# Tuning an antibody Fv against a putative quinol monooxygenase

The starting design was an antibody Fv set against helices, strands and a loop of a putative quinol monooxygenase from Robiginitalea.

Target: MKQLDATARFRIKPGQMEPFKKIAAQMIAAVQEKELGAGCLRYDWFYNEELSECLVREIYRDSAAVLQHMENVGPMLGQLLTISELSLQACGTPSEELKKASEGMAITYYHFEAGA

Starting design: VH: DVQLQESGPSLVKPSQTLSLTCSVTGDSIIIFFWSWIRKFPGNRLEYMGYVHKDGSTLYNPSLKSRISITRDTSKNQYYLDLNSVTTEDTATYYCANLFAAYWGQGTLVTVSA VL: DIVLTQSPATLSVTPGNSVSLSCRASQSISNNLHWYQQKSHESPRLLIKAASQRLSGIPSRFSGSGSGTDFTLSINSVETEDFGMYFCQQFTILPFTFGGGTKLEIK

Folding the sequences together gives this model.
């Protein structure tokens, strides 16, 4: 399966929710402009303010689309990493290029076994 | 595969600007962030900052007024400039990607009168 | 900044024995911790990412554990090629920070 389904979890530092949301809005706009409907099939941001957490549900056509996404939003992700903790879970089989590009990130890949 | 190589002077005088180049070979298209990290005598490591492929930067606040990281994508090179150095800037300087999975060989820079 | 405290500063071991290296964070960093090995005259080498994920090509005698503030790098049956410096690094919050290192040396 070439498609990659990812969930990013951000734990936001105290007092940083509003700055976080401003940067998130910029990331969403960048995806809408360059990726949505092409390589990016889903890009939804969900908040739990009581936990100071944000989940991002992402679906990409293939590993090349993920690499394009990383390039497109990278600067804004860097800004988020000054005010929040990130972990990622991705379902699907990454290409060798994507594995290399994501090496060192807190990302866990899960391969497909079966489904309904 | 990606390989990184630092180059530049090994000796810099106090108050001058330390300028280093990181040259990248191999499949650099998969790497979007290029960082500088330095190791002081006594084994203390410091993350200095990064430049993204599009030219945007983020710097360690302790260095913000003195540091500049730039890149030239046509040459697959990125650069560190550290202004107004003192002997406390003596260190081995490494280039690396954002999360430091790939490191250059390192270059020792001594700041001495 | 997040302070990482590594202990012990030096660990002397006879090859074949097992050791554990500690890294403690000044605040929770979840599992956002890397372990590096640095031998004399070499660059740091990433061994373990995200607290417990061994990189391809790293021998299975290396393992990482922990989350939150307390992290451990374990080396089962230390080999002569394992001697050198070991560093932890947090990548939760920029600027990323490193521990002071543990020197693993032959007893």
């Amino acid at each position: 399966m070439k498609q990659l389904d990812a969930t990013a979890r951000f734990r936001i530092k105290p007092g940083q929710m509003e700055p976080f949301k401003k940067i998130a809005a910029q990331m969403i706009a960048a995806v809408q402009e360059k990726e949505l409907g092409a390589g990016c099939l889903r890009y939804d941001w969900f908040y739990n303010e009581e936990l100071s957490e944000c989940l991002v549900r992402e679906i990409y056509r293939d590993s090349a689309a993920v690499l394009q996404h990383m390039e497109n939003v990278g600067p804004m992700l860097g800004q988020l990493l000054t005010i929040s903790e990130l972990s990622l879970q991705a379902c699907g089989t990454p290409s060798e290029e994507l594995k290399k590009a994501s090496e060192g990130m807190a990302i866990t890949y899960y391969h497909f076994e079966a489904g309904a | 595969d990606v390989q990184l190589q630092e180059s530049g002077p090994s000796l810099v005088k106090p108050s001058q600007t330390l300028s280093l180049t990181c040259s990248v070979t191999g499949d650099s298209i998969i790497i979007f962030f290029w960082s500088w990290i330095r190791k002081f005598p006594g084994n203390r490591l410091e993350y200095m900052g990064y430049v993204h492929k599009d030219g945007s930067t983020l710097y360690n606040p302790s260095l913000k007024s003195r540091i500049s990281i730039t890149r030239d994508t046509s040459k697959n090179q990125y650069y560190l400039d550290l202004n107004s150095v003192t002997t406390e800037d003596t260190a081995t300087y490494y280039c690396a990607n954002l999360f430091a999975a790939y490191w250059g060989q390192g270059t020792l820079v001594t700041v001495s009168a | 900044d997040i302070v990482l405290t590594q202990s012990p500063a030096t660990l002397s071991v006879t090859p074949g024995n097992s050791v554990s290296l500690s890294c403690r964070a000044s605040q929770s960093i979840s599992n956002n911790l890397h372990w590096y090995q640095q031998k004399s005259h070499e660059s740091p080498r990433l061994l373990i990412k995200a607290a417990s994920q061994r990189l391809s090509g790293i021998p299975s005698r290396f393992s990482g554990s922990g989350s939150g503030t307390d992290f451990t790098l374990s080396i089962n049956s230390v080999e002569t090629e394992d001697f050198g410096m070991y560093f932890c690094q947090q990548f939760t919050i920029l600027p990323f920070t490193f521990g002071g290192g543990t020197k693993l040396e032959i007893k």

Numbering is sequential along each chain, with no antibody-specific scheme. All structures and outcomes here were predicted by computer, and none was measured.

Heavy-chain F32, F33, H52 and K53 lay along the target's helical stretch from L67 to P75, with K53 forming a salt bridge to E71. Light-chain CDR-L3 covered target L81, T82 and E85, while CDR-L1 hydrogen-bonded to R11, E85 and the L86 backbone. Both chains met the target loop from E103 to A106.

## Trial 1: heavy-chain I31N and light-chain S30E

With heavy-chain I31N and light-chain S30E, computed binding went down. I31 had only grazed target K100, whereas S30 had hydrogen-bonded to target R11 and E85. The variant could not be placed reliably. A glutamate beside E85 might be repelled, but neither swap was tested alone.

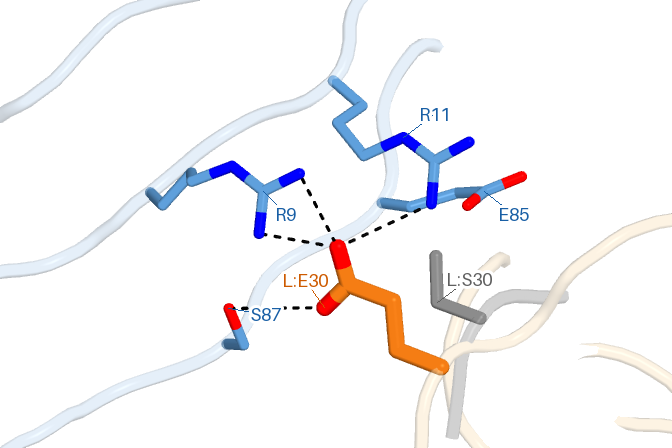
Light-chain S30E near target R11 and E85, with the old side chain gray, the new one orange and target residues blue. Throughout, dashed lines are the polar contacts of just the one model drawn; some don't hold up in repeat predictions, and the text doesn't count them.

## Trial 2: light-chain Q53H

Light-chain Q53H was predicted to be deleterious. The CDR-L2 glutamine had brushed target I107 and T108, and the histidine variant gave no dependable binding geometry. Such faint original contacts did not explain the decline.

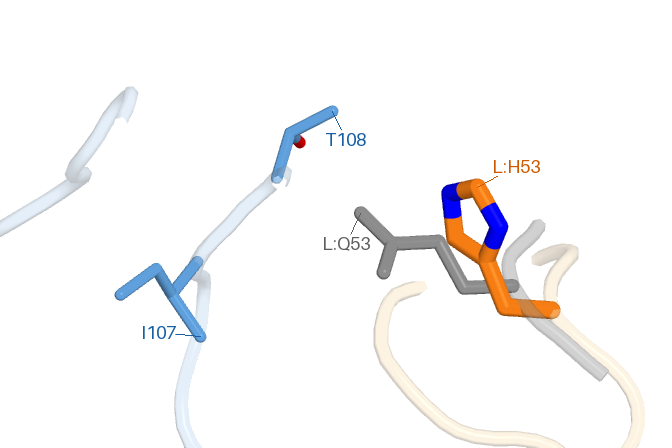
Light-chain Q53H beside target I107 and T108.

## Trial 3: light-chain T92S

The modelled interface improved with light-chain T92S, which became the baseline, the best design so far. Threonine in CDR-L3 had rested against target E85; serine kept that contact and added a hydrogen bond. Losing the methyl group may have freed the hydroxyl to turn toward the glutamate.

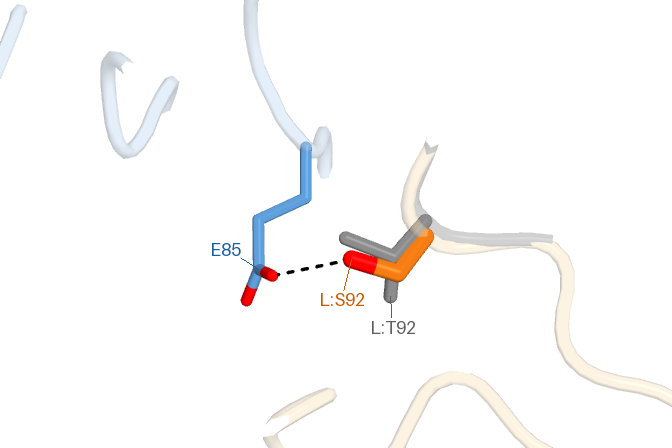
Light-chain T92S with target E85.

## Trial 4: heavy-chain S56A and light-chain L94Q

Pairing heavy-chain S56A with light-chain L94Q sent computed binding sharply down. S56 had skimmed target P75, while L94 had nestled against target L81 and T82 and shared a backbone hydrogen bond with L81. The variant's placement was uncertain. A polar amide beside L81 was a plausible cause, though the swaps were not separated.

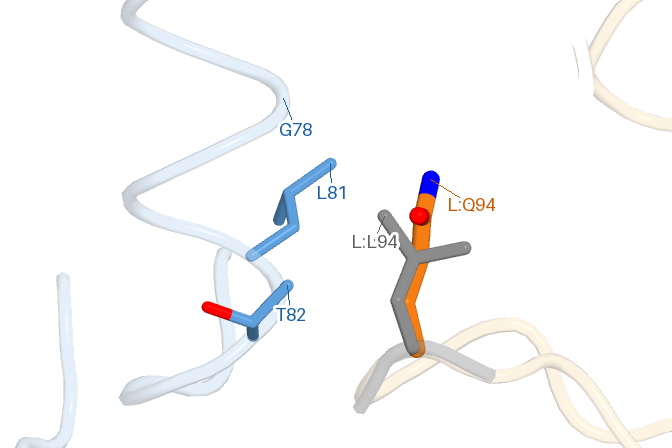
Light-chain L94Q near target G78, L81 and T82.

## Trial 5: light-chain K49V

Light-chain K49V was predicted to be neutral and was not kept. This framework lysine had loosely bordered target E103, G104, M105 and I107, while valine settled against G104. One closer contact apparently matched several faint ones.

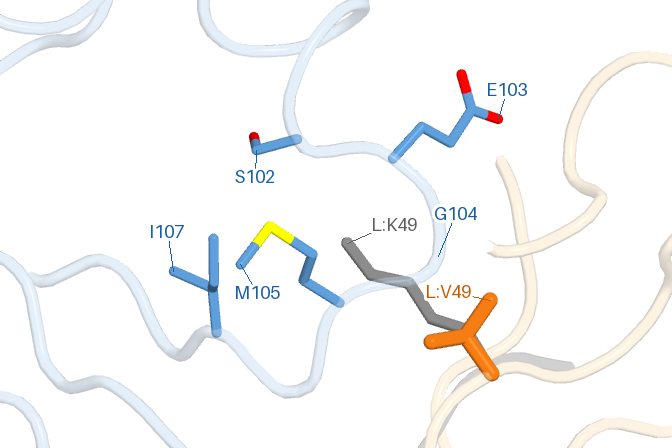
Light-chain K49V beside target E103, G104, M105 and I107.

## Trial 6: heavy-chain H52F

Computed binding went up substantially with heavy-chain H52F, the new baseline. The CDR-H2 histidine had lain over target G74 and P75; phenylalanine covered both and also reached E71. Glycine leaves a helix surface open and proline presents a nonpolar ring, so a more hydrophobic side chain probably suited this patch.

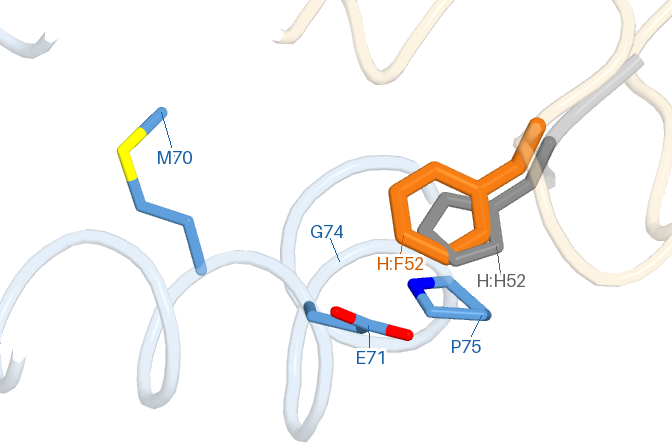
Heavy-chain H52F against target E71, G74 and P75.

## Trial 7: heavy-chain F32E and light-chain H34S

The modelled interface deteriorated severely under heavy-chain F32E and light-chain H34S. F32 had leaned on target L67, M70 and E71, and H34 had sat against target G104, hydrogen-bonding to its backbone. No trustworthy arrangement emerged for the variant. Glutamate brought negative charge to a largely nonpolar patch beside E71, and serine might have been too short to reach G104; either could have contributed.

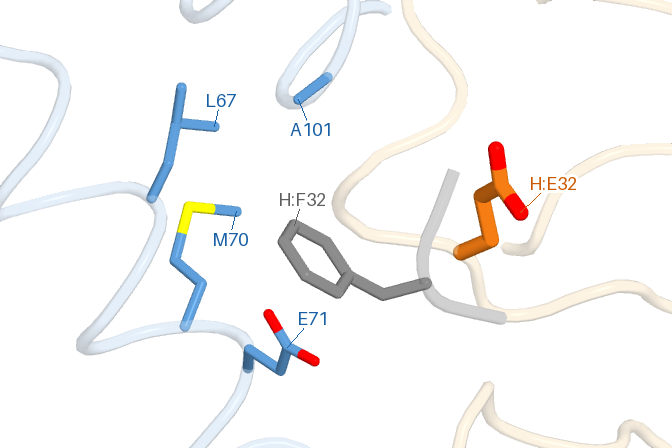
Heavy-chain F32E near target L67, M70 and E71.

## Trial 8: heavy-chain F32I and F52L

Heavy-chain F32I and F52L together left computed binding level, and the baseline stayed. I32 retained target M70 but gave up L67 and E71, while L52 retained G74 and P75 but gave up E71. Elsewhere, heavy-chain L58 left target T82, and heavy-chain Y102 gained contact with K100 and traded packing against E103 for a hydrogen bond. Nonpolar character may have mattered more than aromatic rings here, although those shifts could have masked a cost.

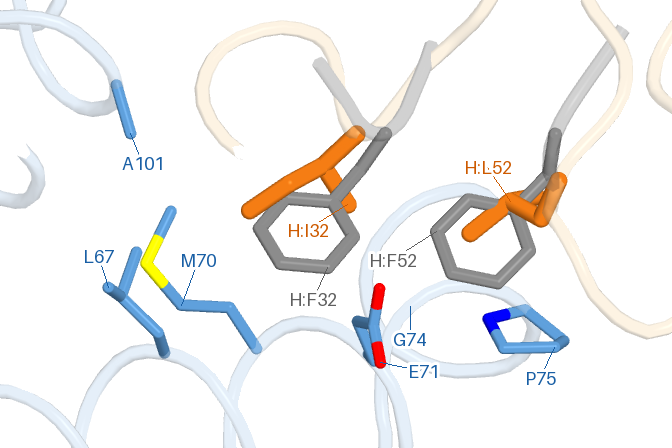
Heavy-chain F32I and F52L along target L67, M70, E71, G74 and P75.

## Trial 9: light-chain S92N

With light-chain S92N, the modelled interface deteriorated. Asparagine still touched target E85 but lost serine's hydrogen bond. Threonine had also lacked that bond, suggesting that polarity alone was insufficient and that serine had the better geometry.

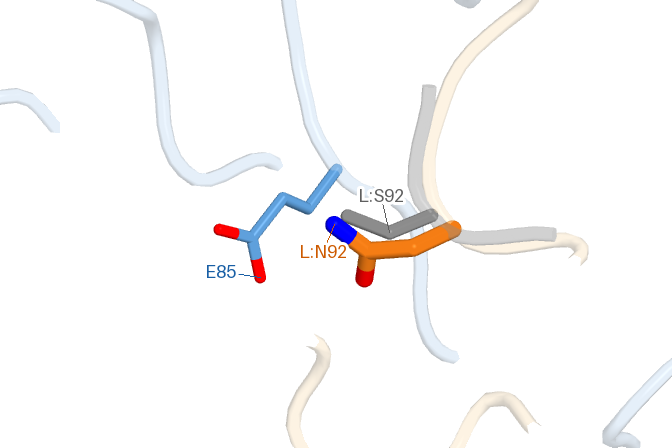
Light-chain S92N with target E85.

## Trial 10: light-chain L94Y

Light-chain L94Y was predicted to be strongly deleterious. Tyrosine preserved the backbone hydrogen bond to target L81 and the contact with T82, but lost leucine's packing against L81. Light-chain I93 also left T82. The broad ring probably fitted poorly where a branched side chain had sat.

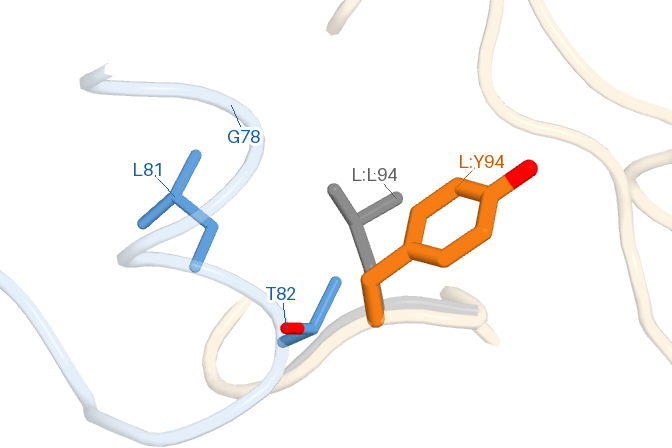
Light-chain L94Y near target G78, L81 and T82.

## Trial 11: light-chain L94F

Computed binding went down steeply with light-chain L94F. Like tyrosine, phenylalanine kept the backbone bond and target T82 but lost the packing against L81, and light-chain I93 again left T82. Since this ring had no hydroxyl, shape seemed the likelier problem for both.

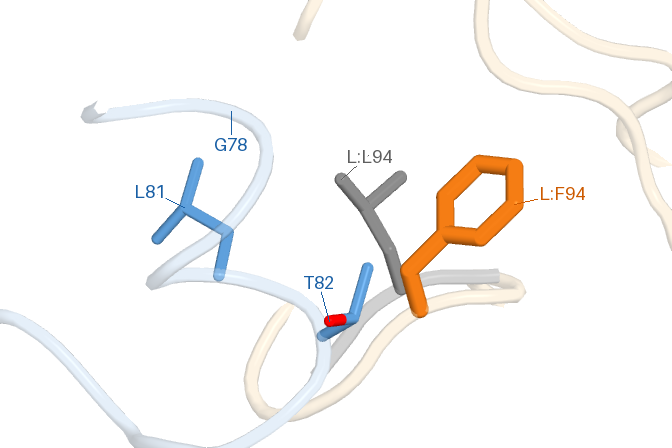
Light-chain L94F near target G78, L81 and T82.

## Trial 12: heavy-chain L58Q

Heavy-chain L58Q left the modelled interface about as good as before and was set aside. Leucine in CDR-H2 had pressed against target T82; glutamine only grazed G78, Q79 and T82. Heavy-chain S56 also lost target P75, and light-chain I93 lost T82. These contacts appeared to contribute little.

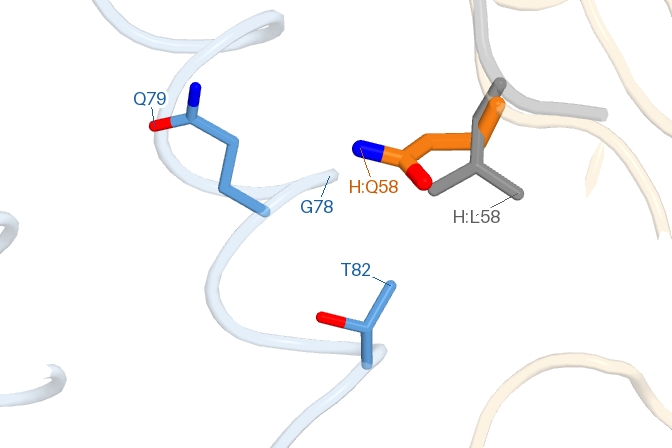
Heavy-chain L58Q beside target G78, Q79 and T82.

## Trial 13: light-chain I93L

The light-chain I93L swap was predicted to be neutral, so isoleucine stayed. Leucine kept contact with target K13, I83 and S84 while releasing T82. Similar size and hydrophobicity probably made the isomers interchangeable.

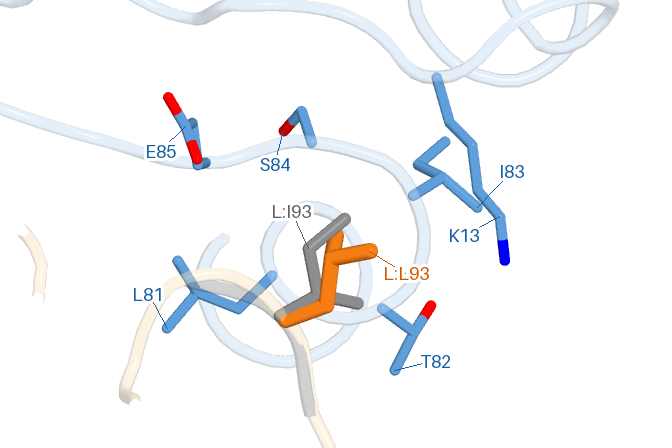
Light-chain I93L among target K13, T82, I83 and S84.

## Trial 14: light-chain H34R

Light-chain H34R drove computed binding far down. Arginine kept histidine's contact and backbone hydrogen bond with target G104, but its surroundings shifted. Light-chain F91 lost target A106 and I93 lost T82, while light-chain K49 gained contacts with G104 and M105, and heavy-chain Y102 switched to hydrogen-bonding with E103. The contacts did not clearly explain so large a drop; a long, charged side chain may have been hard to accommodate.

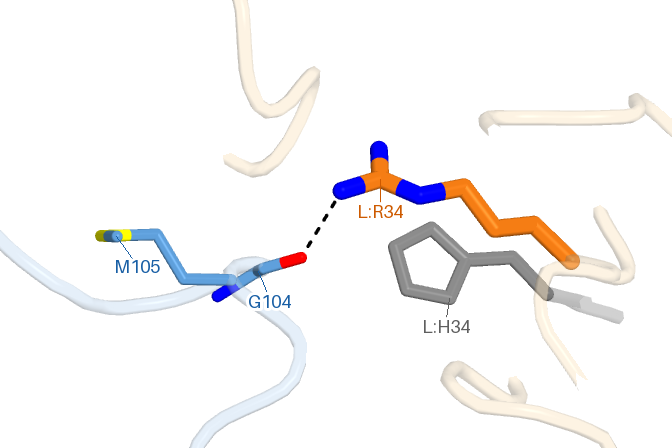
Light-chain H34R against target G104 and M105.

## Trial 15: light-chain N32H and L55M

Light-chain N32H and L55M were together predicted to be beneficial, and both entered the baseline. By this stage N32 in CDR-L1 had only brushed target E85, L86 and A106. Histidine sat firmly against these and S87, and hydrogen-bonded to the L86 backbone. In CDR-L2, methionine turned leucine's faint touch on target E103 into closer packing. Both plausibly filled space better, but their shares of the gain were unresolved.

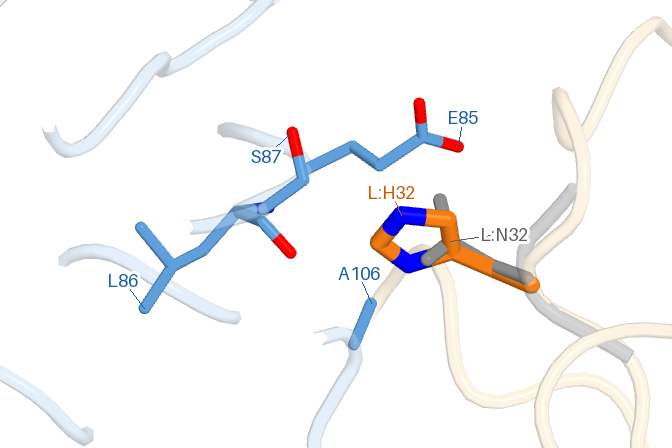
Light-chain N32H against target E85, L86, S87 and A106.

## Trial 16: heavy-chain D27G and light-chain I93L

Computed binding held steady with heavy-chain D27G and light-chain I93L, and neither was kept. Glycine lost aspartate's marginal contact with target K100, which heavy-chain I29 now met. L93 exchanged target T82 for I83 while keeping K13 and S84. Both positions seemed to tolerate these changes.

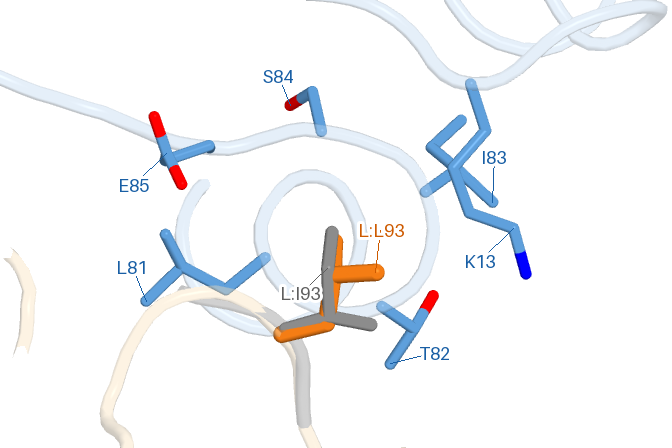
Light-chain I93L among target K13, T82, I83 and S84.

## Trial 17: heavy-chain F32M

For heavy-chain F32M the prediction was neutral, leaving the baseline in place. Methionine in CDR-H1 maintained contact with target L67, M70 and E71 but not A101, and light-chain H32 lost its packing against L86. A flexible hydrophobic side chain apparently could stand in for the ring.

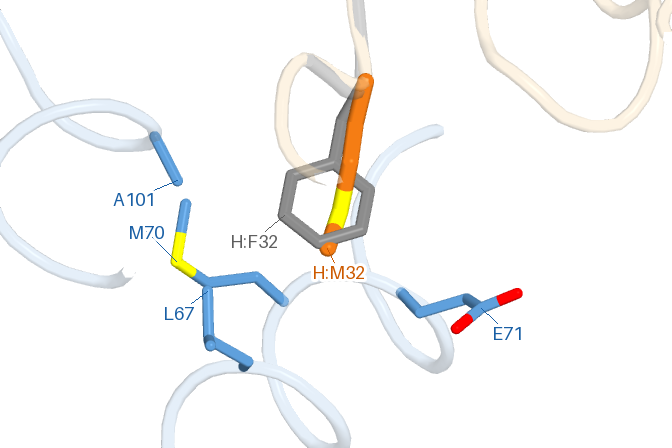
Heavy-chain F32M near target L67, M70, E71 and A101.

## Trial 18: heavy-chain F33W and light-chain L94F

Combining heavy-chain F33W with light-chain L94F left computed binding essentially unchanged, and the pair was not adopted. Tryptophan extended the CDR-H1 contact from target G74 to M70 and L77. F94 again kept its backbone bond and target T82 but lost packing against L81, and light-chain I93 left T82. Given the earlier cost of L94F, tryptophan may have compensated, but it was never tested alone and the baseline had since changed.

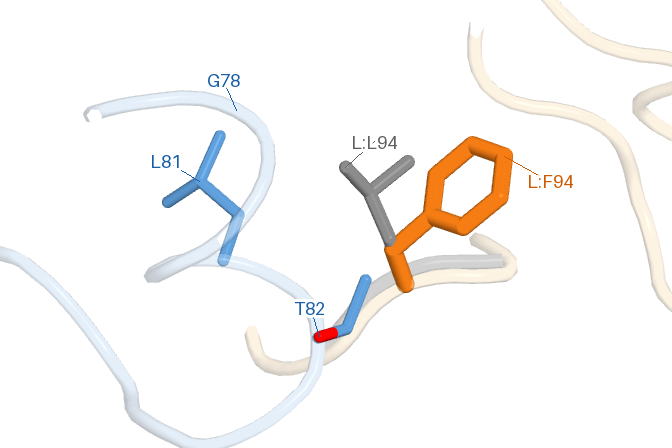
Light-chain L94F near target G78, L81 and T82.

## What this target wants

The best design was the baseline from trial 15, carrying heavy-chain H52F and light-chain N32H, L55M and T92S. Its interface was confidently modelled, and its computed binding was far above that of the start.

Final design: VH: DVQLQESGPSLVKPSQTLSLTCSVTGDSIIIFFWSWIRKFPGNRLEYMGYVFKDGSTLYNPSLKSRISITRDTSKNQYYLDLNSVTTEDTATYYCANLFAAYWGQGTLVTVSA VL: DIVLTQSPATLSVTPGNSVSLSCRASQSISNHLHWYQQKSHESPRLLIKAASQRMSGIPSRFSGSGSGTDFTLSINSVETEDFGMYFCQQFSILPFTFGGGTKLEIK

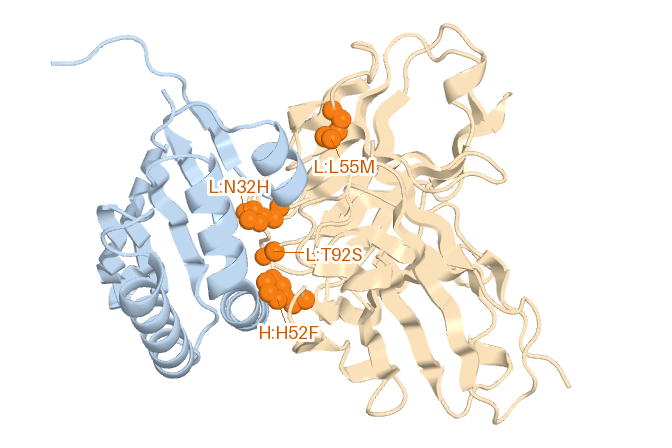
The final complex, with the target pale blue, the binder pale orange and side chains that differ from the start as orange spheres.

The predictions favored nonpolar cover for the target helix from L67 to P75. Phenylalanine at heavy-chain 52 gave the largest gain, and heavy-chain 32 accepted phenylalanine or methionine. The aliphatic pair I32 and L52 was also tolerated.

On the light chain, they favored leucine at 94 against target L81, serine at 92 to hydrogen-bond with E85, and histidine at 34 against G104. H32 along the E85 to S87 strand and M55 beside E103 helped as a pair. Heavy-chain 58 and light-chain 49 and 93 tolerated the alternatives tried.

The predictions argued against an aromatic ring at light-chain 94 on its own, arginine at 34, asparagine at 92 and histidine at 53. Glutamate at light-chain 30 or heavy-chain 32, close to the target's own glutamates, was also suspect, although each was tried only alongside another swap.